# Side-chain preferences at an antibody interface with HesB

## The starting design and its footprint

The starting design is a 228-residue antibody Fv that sits, mainly through its heavy-chain loops, against the Fe-S cluster assembly protein HesB from Actinomycetes. All structures and binding outcomes here are computed predictions, not measurements.

Target sequence: MLDITHAASAVIAGLAGDADGDDGGLRIGWSERDGVRAITLAVPARPAAHDEVLLAPSGGRVFVAPDAARHLRGKLLDVRMDVDGQFRFAINHRL

Starting design: VH: QVQLVQSGAEVKKPGASVKVSCKAFGYNFTSYIIHWVRQAPGQGLEWVGWINTLLGVTKYAQKFQGRVTMTRDTSISTAYMELSRLRSDDTAVYYCARIRLVTFHPKMDVWGQGTMVTVSS VL: DIQMTQSPSSVSASVGDRVTIACRASQDISNKLNWYQQRPGKAPQLLIYAASTLQSGVPSRFSGSGSGTDFTLTINSLQPEDFATYYCQQTDRLPYTFGGGTKLEIK

Predicted starting complex, target first:
Amino acid sequence: MLDITHAASAVIAGLAGDADGDDGGLRIGWSERDGVRAITLAVPARPAAHDEVLLAPSGGRVFVAPDAARHLRGKLLDVRMDVDGQFRFAINHRL
Amino acid sequence: QVQLVQSGAEVKKPGASVKVSCKAFGYNFTSYIIHWVRQAPGQGLEWVGWINTLLGVTKYAQKFQGRVTMTRDTSISTAYMELSRLRSDDTAVYYCARIRLVTFHPKMDVWGQGTMVTVSS
Amino acid sequence: DIQMTQSPSSVSASVGDRVTIACRASQDISNKLNWYQQRPGKAPQLLIYAASTLQSGVPSRFSGSGSGTDFTLTINSLQPEDFATYYCQQTDRLPYTFGGGTKLEIK
Repeated sequence: MLDITHAASAVIAGLAGDADGDDGGLRIGWSERDGVRAITLAVPARPAAHDEVLLAPSGGRVFVAPDAARHLRGKLLDVRMDVDGQFRFAINHRL
Repeated sequence: QVQLVQSGAEVKKPGASVKVSCKAFGYNFTSYIIHWVRQAPGQGLEWVGWINTLLGVTKYAQKFQGRVTMTRDTSISTAYMELSRLRSDDTAVYYCARIRLVTFHPKMDVWGQGTMVTVSS
Repeated sequence: DIQMTQSPSSVSASVGDRVTIACRASQDISNKLNWYQQRPGKAPQLLIYAASTLQSGVPSRFSGSGSGTDFTLTINSLQPEDFATYYCQQTDRLPYTFGGGTKLEIK
């Protein structure tokens, strides 16, 4: 089970209604390239087929790829603002 | 229609202040950072600063620290830039432009039409 | 601050010509380089971002290349509406600095 902070939920919800034609959500995937395995984040993103859709507390959507779901147990989706004013998402261990 | 519409031209005396507005249409205002860029007559583009429209946090170019204040009002999708203690070399067209709040490749894809600020004695 | 140097400062060309404009960063900025077109009396318009990616709606005669410190904008088969000033901008780190501009004039 993935937990989502209020901060991350609010930023994801702010993606909704973007006039650029992108669906307003964050997608969590799984990547294996050159022997490296990692959780991937795509934002803004649309859901892929067979994604699980999680509704964040503020109404934002998180799309979880089937092969990513088992890697999210005990994890926390959070966000921080960088020095350029941009938001950066991260998945951290839940304490 | 996605656009940024700025307030009209201003003529000011040295030592005065000016406040320029930038109203967003056709998109979610809090999904984009508003940047301010100026251009003196016959000169290039100079970055002034940004405001994160979601949180209201600002950053200014060092040259403008202490003289510029950027604010926003999310209820009317409007950003503001106020420049104080005006000098003749502040004469420029002032532009607002947007950058997506979450992106790996910042780009100013929409610009306001510009606001001419003339500072003359 | 990262300094952005454009060359030439101006160029004269004819409709149908191919023109190349250079932009050099004082530090490695990977591909964090945008190109803008500014017609007289108008706001800048985005042409290219991430060094080589065309903005939606921009004609394919525009192309960008380069990485690190050296970048080029190429305009193939100039059209009358292409006579403008062109600016590069780095977005690797604040302040997001612009090049000095290249004015493209009709010969």

Numbering is sequential along each chain. Binder residues carry the prefix VH or VL, and unprefixed residues belong to HesB.

In CDR-H1, VH N28 and VH S31 hydrogen-bond to the target backbone around G14, VH Y32 bonds to D18, and VH I33 rests on G85 and Q86. CDR-H2 covers M81, D84, G85 and F87. From CDR-H3, VH R100 forms a salt bridge with D18, VH L101 pairs its backbone with that of F87, and VH V102 lies against V43 and F89. The light chain meets D84 through VL L94.

Each round is compared with the working design, the best variant so far, and swaps are carried forward only when they outrank it.

## The CDR-H2 face and neighbouring loops

Round 1 makes the swap VH N52→L, replacing an asparagine that touches M81 and hydrogen-bonds to the G85 backbone. Following this swap, the Fv is predicted to bind more weakly. No reliable pose emerges, but leucine has no amide, so loss of the G85 bond is a plausible cause.

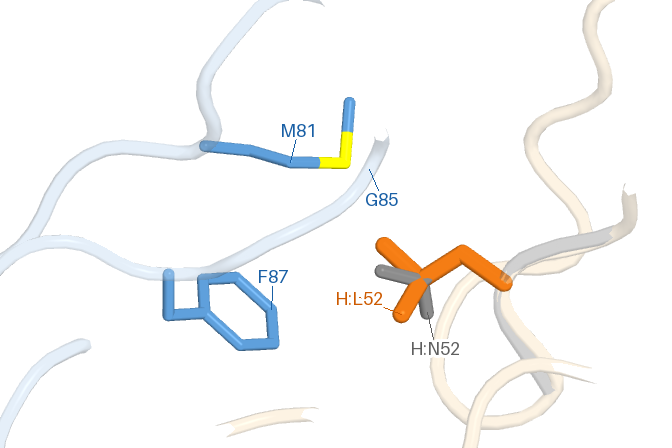
VH N52→L is laid onto the earlier pose beside M81, G85 and F87, with the old side chain gray, the new one orange and target residues blue. These views use one predicted model apiece and draw its polar contacts as dashes; the description keeps to bonds found in a majority of the models.

Round 2 introduces VH G26→W at a CDR-H1 position with no stable target contact. If tested, it should come out about level with the working design. The tryptophan finds no lasting partner either, which may explain why so much added bulk matters so little. Glycine stays.

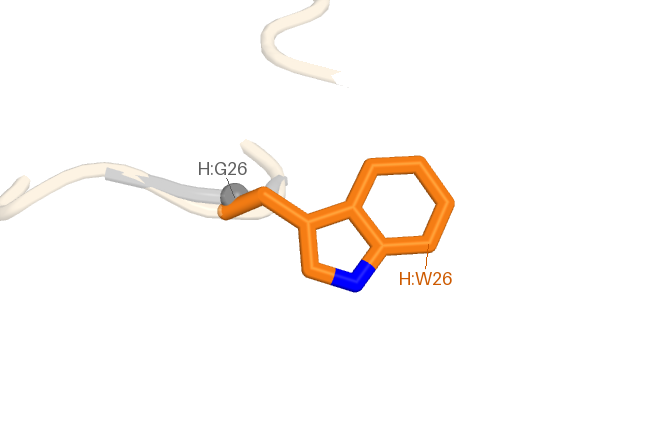
VH G26→W is shown with the old binder laid onto the new pose and no target residue near enough to draw.

In round 3, VH I99→S alters a CDR-H3 residue that only grazes Q86. The swap probably impairs predicted binding. The variant cannot be placed with confidence, and so faint a contact hardly explains the result; the isoleucine may instead support the loop from within.

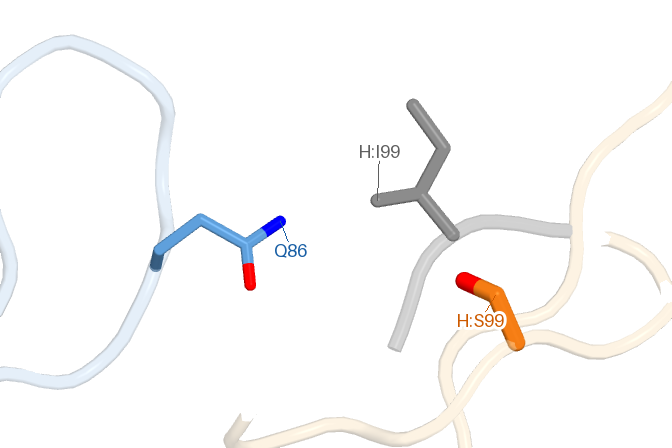
VH I99→S is shown beside Q86.

Round 4 combines VH N28→D/L55→F. The asparagine bonds to the backbone of G14 and A16, while the leucine leans on F87. With both swaps, the Fv likely ranks below the working design. Its pose is uncertain, and either the new negative charge or the larger ring could be responsible.

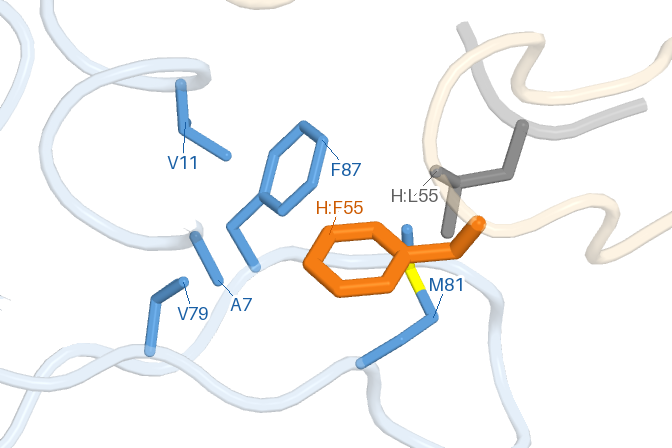
VH L55→F is shown among A7, V11, V79, M81 and F87.

Round 5 tries VH N52→G, removing the side chain that meets M81 and G85. In essence, this pushes predicted binding downward. There is no dependable pose, but glycine and leucine differ greatly in size and both fall behind, which points to the missing amide.

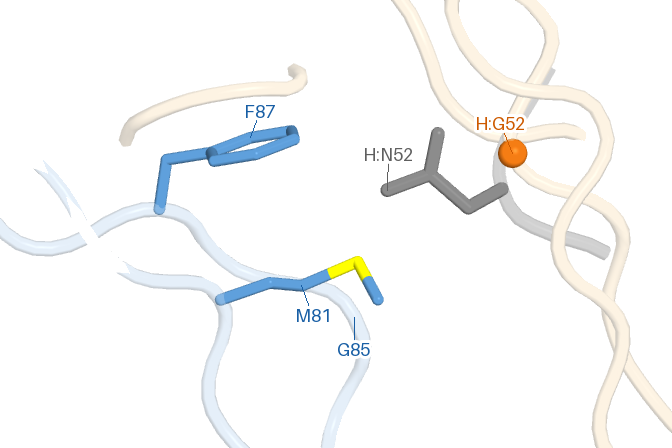
VH N52→G is shown with M81, G85 and F87.

Round 6 places VH R98→I at the base of CDR-H3, where the arginine has no persistent contact with HesB. Following the swap, the Fv is expected to bind far more weakly. No trustworthy pose results, and direct contacts do not explain the drop. The arginine may brace the loop or complement the acidic target surface nearby.

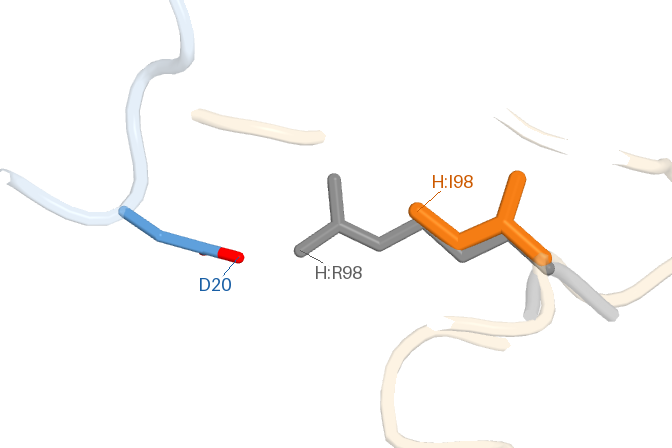
VH R98→I is laid onto the earlier pose near D20.

Round 7 takes VH L55→F alone, changing the leucine that rests on F87. If tested, it should finish behind the working design. The geometry is unresolved, though a rigid ring may fit here less easily than leucine. This swap could account for round 4 by itself, leaving the effect of VH N28→D unknown.

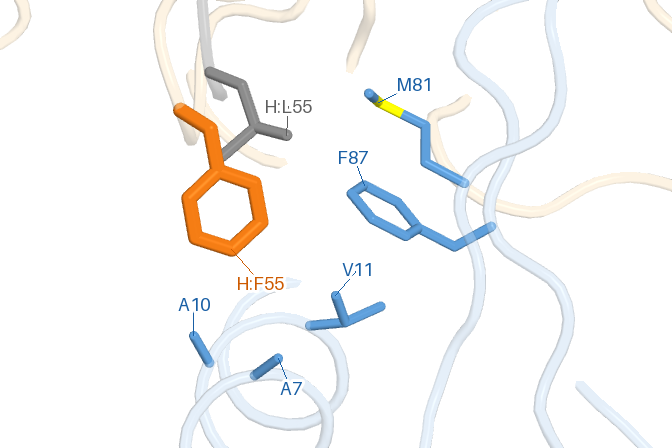
VH L55→F is shown with A7, A10, V11, M81 and F87.

In round 8, VH K59→I replaces a lysine that brushes V83. This probably weakens modelled binding. No clear pose is obtained, and the marginal contact offers little explanation; the lost charge or isoleucine's branching next to the backbone might matter.

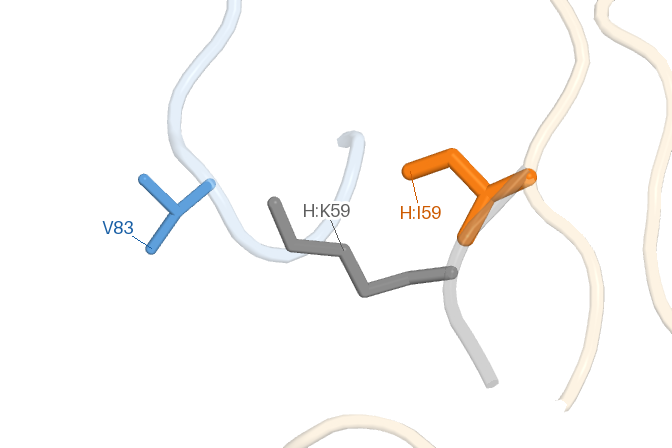
VH K59→I is shown beside V83.

Round 9, VH V57→I, adds one carbon to a side chain lying against M81. With this swap, the Fv likely ranks beneath the working design. Its placement is unreliable, but the result suggests little spare room beside M81.

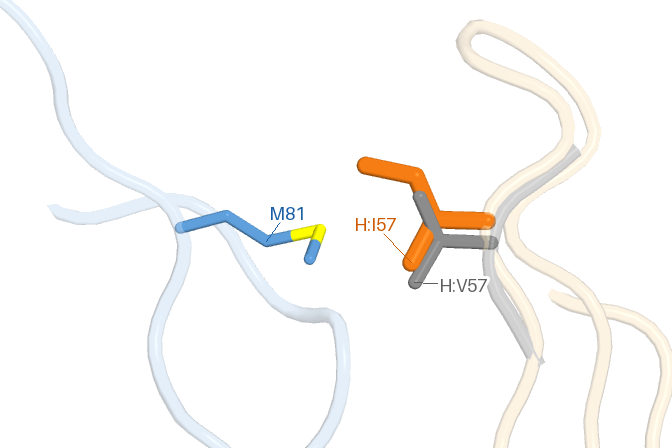
VH V57→I is shown beside M81.

## The rim of the interface

Round 10 joins VH K59→L/P106→L. The lysine skims V83, and the CDR-H3 proline makes no sustained contact. In effect, the pair moves predicted binding upward, and both swaps enter the working design. VH L59 still only skims V83, whereas VH L106 now settles against Q86. That added packing is a plausible contributor, although neither swap is tested alone.

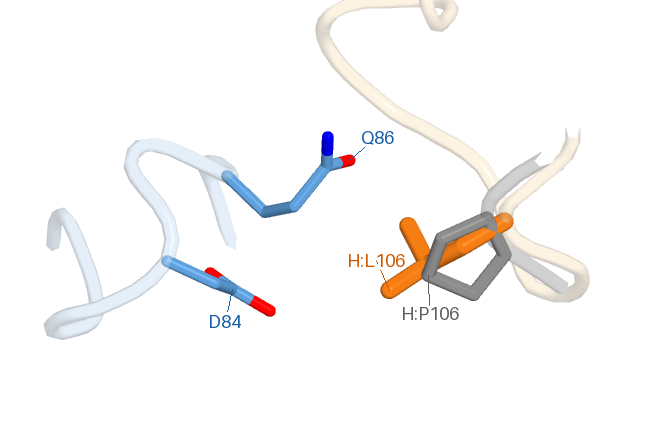
VH P106→L is shown with D84 and Q86.

Round 11, VH Y27→F, removes the hydroxyl from a CDR-H1 residue without a regular target partner. Following the swap, the Fv is predicted to bind about as strongly as before. Phenylalanine likewise makes no stable contact, so the hydroxyl seems unimportant to the interface. Tyrosine is retained.

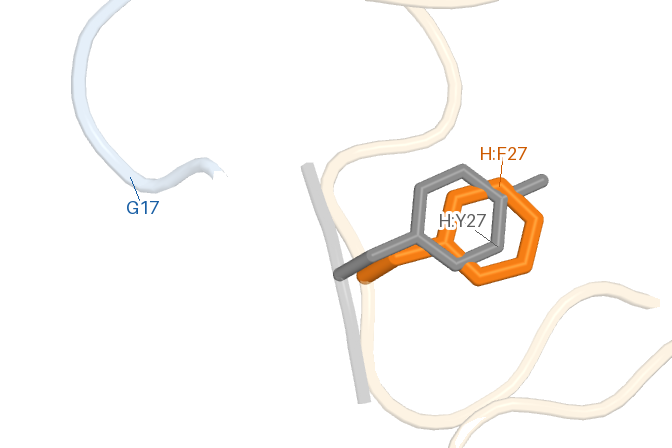
VH Y27→F is shown near G17.

Round 12 makes VH F104→P in CDR-H3, where the phenylalanine does not consistently reach HesB. If tested, this variant should come out ahead of the working design, and it takes over that role. The proline lightly touches V43 and P44. Such slight contact suggests that the benefit lies more in restraining the loop or shedding an unused ring.

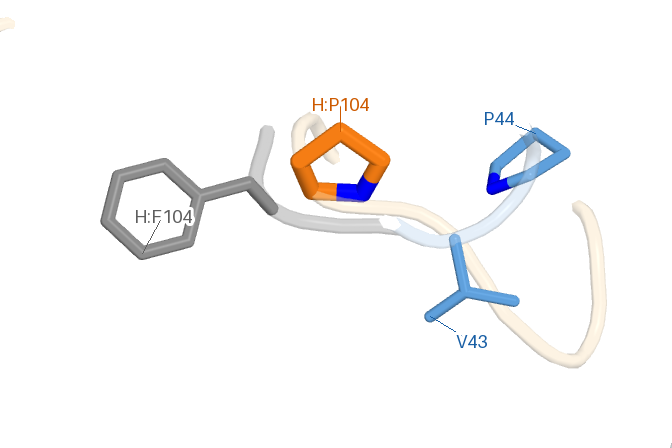
VH F104→P is shown with V43 and P44.

## The loops around G85, Q86 and F87

Round 13 applies VH N52→A to the asparagine that still touches M81 and bonds to G85. The swap probably impairs predicted binding severely. The complex has no well-defined pose; alanine, like leucine and glycine, cannot supply the side-chain hydrogen bond, which is again the likely reason.

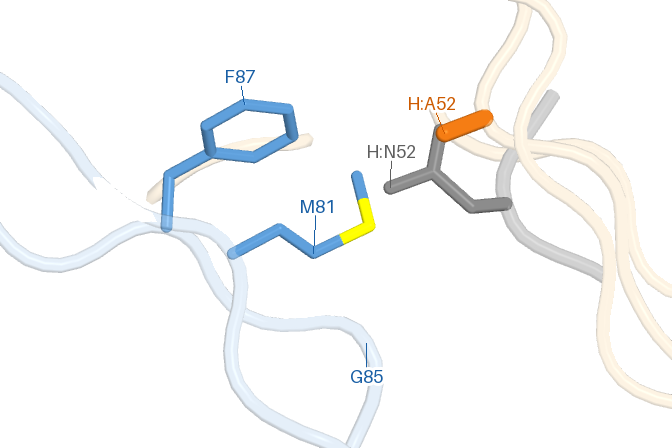
VH N52→A is shown with M81, G85 and F87.

Round 14 combines VH I33→F/R100→K. The isoleucine covers G85 and Q86. The arginine lies against D18 and P44, forms a salt bridge with D18, and bonds through its backbone to Q86. With these swaps, the Fv likely ranks far below the working design. No pose is dependable, and the two effects cannot be separated: the ring may crowd the strand, while lysine keeps the charge but lacks arginine's broad, flat bonding group.

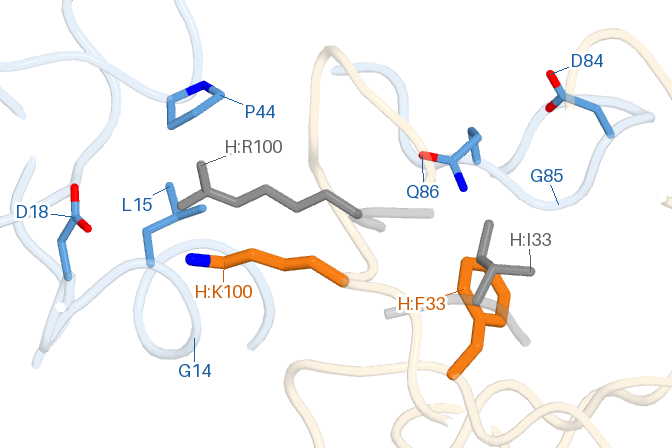
VH I33→F/R100→K is shown with target residues including D18, P44, G85 and Q86.

Round 15 tries VH P104→L/L106→Y, replacing the proline near V43 and P44 and the leucine on Q86. Overall, this pushes computed binding downward. VH L104 loses the proline's light contacts, while VH Y106 lies against D84 and Q86 and hydrogen-bonds to D84 and R88. Elsewhere, VH Y32 gains a bond to D20, VL Y96 gains one to D84, and VH V102 reaches F87, but VH N52 leaves M81. The added contacts do not explain the decline; a looser loop or the cost of burying polar groups may outweigh them.

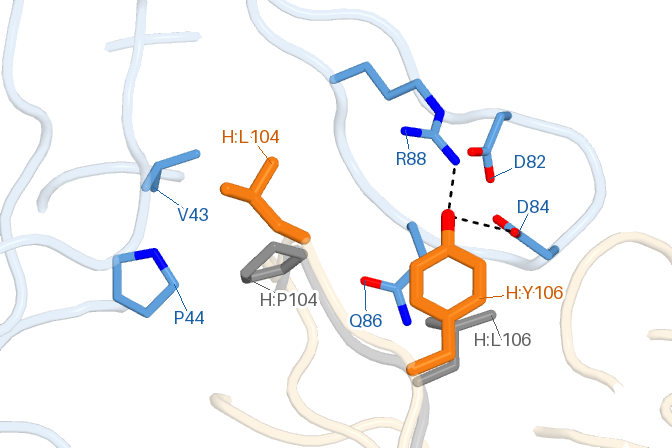
VH P104→L/L106→Y is shown with V43, P44, D82, D84, Q86 and R88.

In round 16, VH S31→A/L106→P changes the serine bonded to the G14 backbone and the leucine resting on Q86. Following these swaps, the Fv is predicted to bind more weakly. VH A31 meets L15 but loses the hydrogen bond, and VH P106 has no lasting contact. VH N28 picks up a bond to the G14 backbone and VH L54 reaches V11, while VH R100 loses its packing against D18. The result fits a useful role for VH L106, although the missing serine hydroxyl could also contribute.

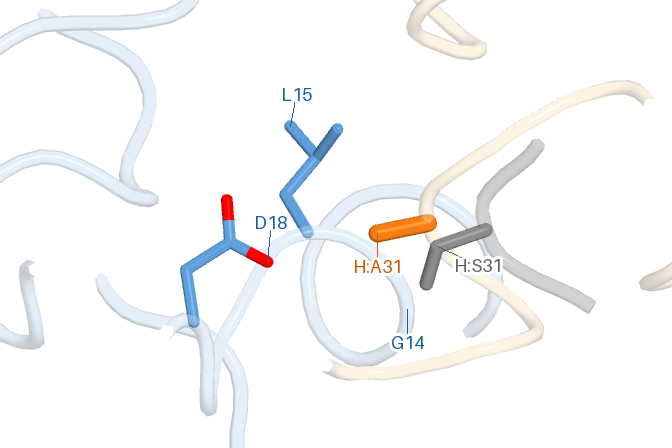
VH S31→A is shown with G14, L15 and D18.

Round 17, VH L101→A, shortens a residue that lies against F87 and shares a backbone-to-backbone hydrogen bond with it. If tested, the variant should finish ahead of the working design, so the swap is kept. Alanine preserves both interactions, while VH W50 and VH L55 gain contact with M81, and VH N52 with F87. The smaller side chain may let CDR-H2 sit closer to the target strands.

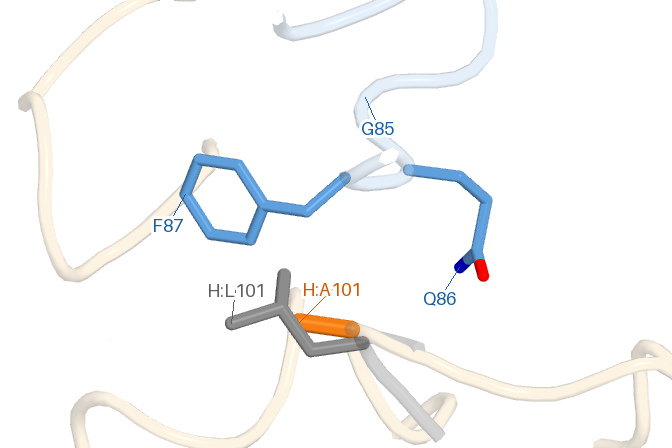
VH L101→A is shown with G85, Q86 and F87.

Round 18 makes VH N52→F, where the asparagine now touches both M81 and F87 and bonds to G85. This probably impairs predicted binding greatly. No credible pose is found. Loss of the amide is common to every replacement at this position, and crowding by the ring may add to it.

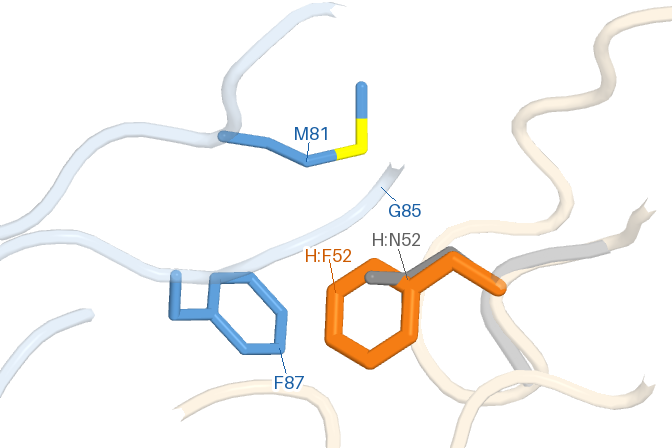
VH N52→F is laid onto the earlier pose with M81, G85 and F87.

## The interface as a whole

The best design overall comes from round 17 and carries VH K59→L/L101→A/F104→P/P106→L. It ranks far above the start in predicted binding, and its interface is modelled with moderate confidence.

Final design: VH: QVQLVQSGAEVKKPGASVKVSCKAFGYNFTSYIIHWVRQAPGQGLEWVGWINTLLGVTLYAQKFQGRVTMTRDTSISTAYMELSRLRSDDTAVYYCARIRAVTPHLKMDVWGQGTMVTVSS VL: DIQMTQSPSSVSASVGDRVTIACRASQDISNKLNWYQQRPGKAPQLLIYAASTLQSGVPSRFSGSGSGTDFTLTINSLQPEDFATYYCQQTDRLPYTFGGGTKLEIK

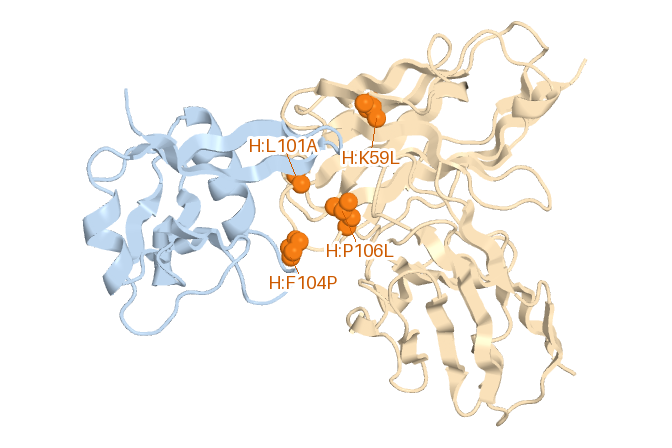
The final complex is shown with HesB pale blue, the Fv pale orange and the side chains that differ from the start as orange spheres.

The predictions favor a binder that fits closely over the strand residues M81, G85, Q86 and F87. The clearest preference is for asparagine at VH 52, whose amide bonds to the G85 backbone. Around it, VH W50, VH L54, VH L55 and VH V57 provide nonpolar cover, and the larger side chains tried at VH 55 and VH 57 are disfavored.

In CDR-H3, the favored arrangement has a small alanine at VH 101 pairing with the F87 backbone and a proline at VH 104. Leucine at VH 106 covers Q86, although its support, like that for VH L59, comes only from paired swaps. VH V102 occupies a hydrophobic patch formed by L15, V43, F87 and F89. The acidic loop appears suited to hydrogen-bond donors and positive charge: VH Y32 bonds to D18, and VH R100 forms salt bridges with D18 and D20. The like charge of VH D109 near D20 is a possible, untested liability.

The predictions argue against replacing VH N52, crowding the M81 and F87 surface, or treating VH R98 and VH I99 as dispensable because they scarcely meet the target. They favor close fit and, by inference, a well-supported CDR-H3 over simply adding contacts.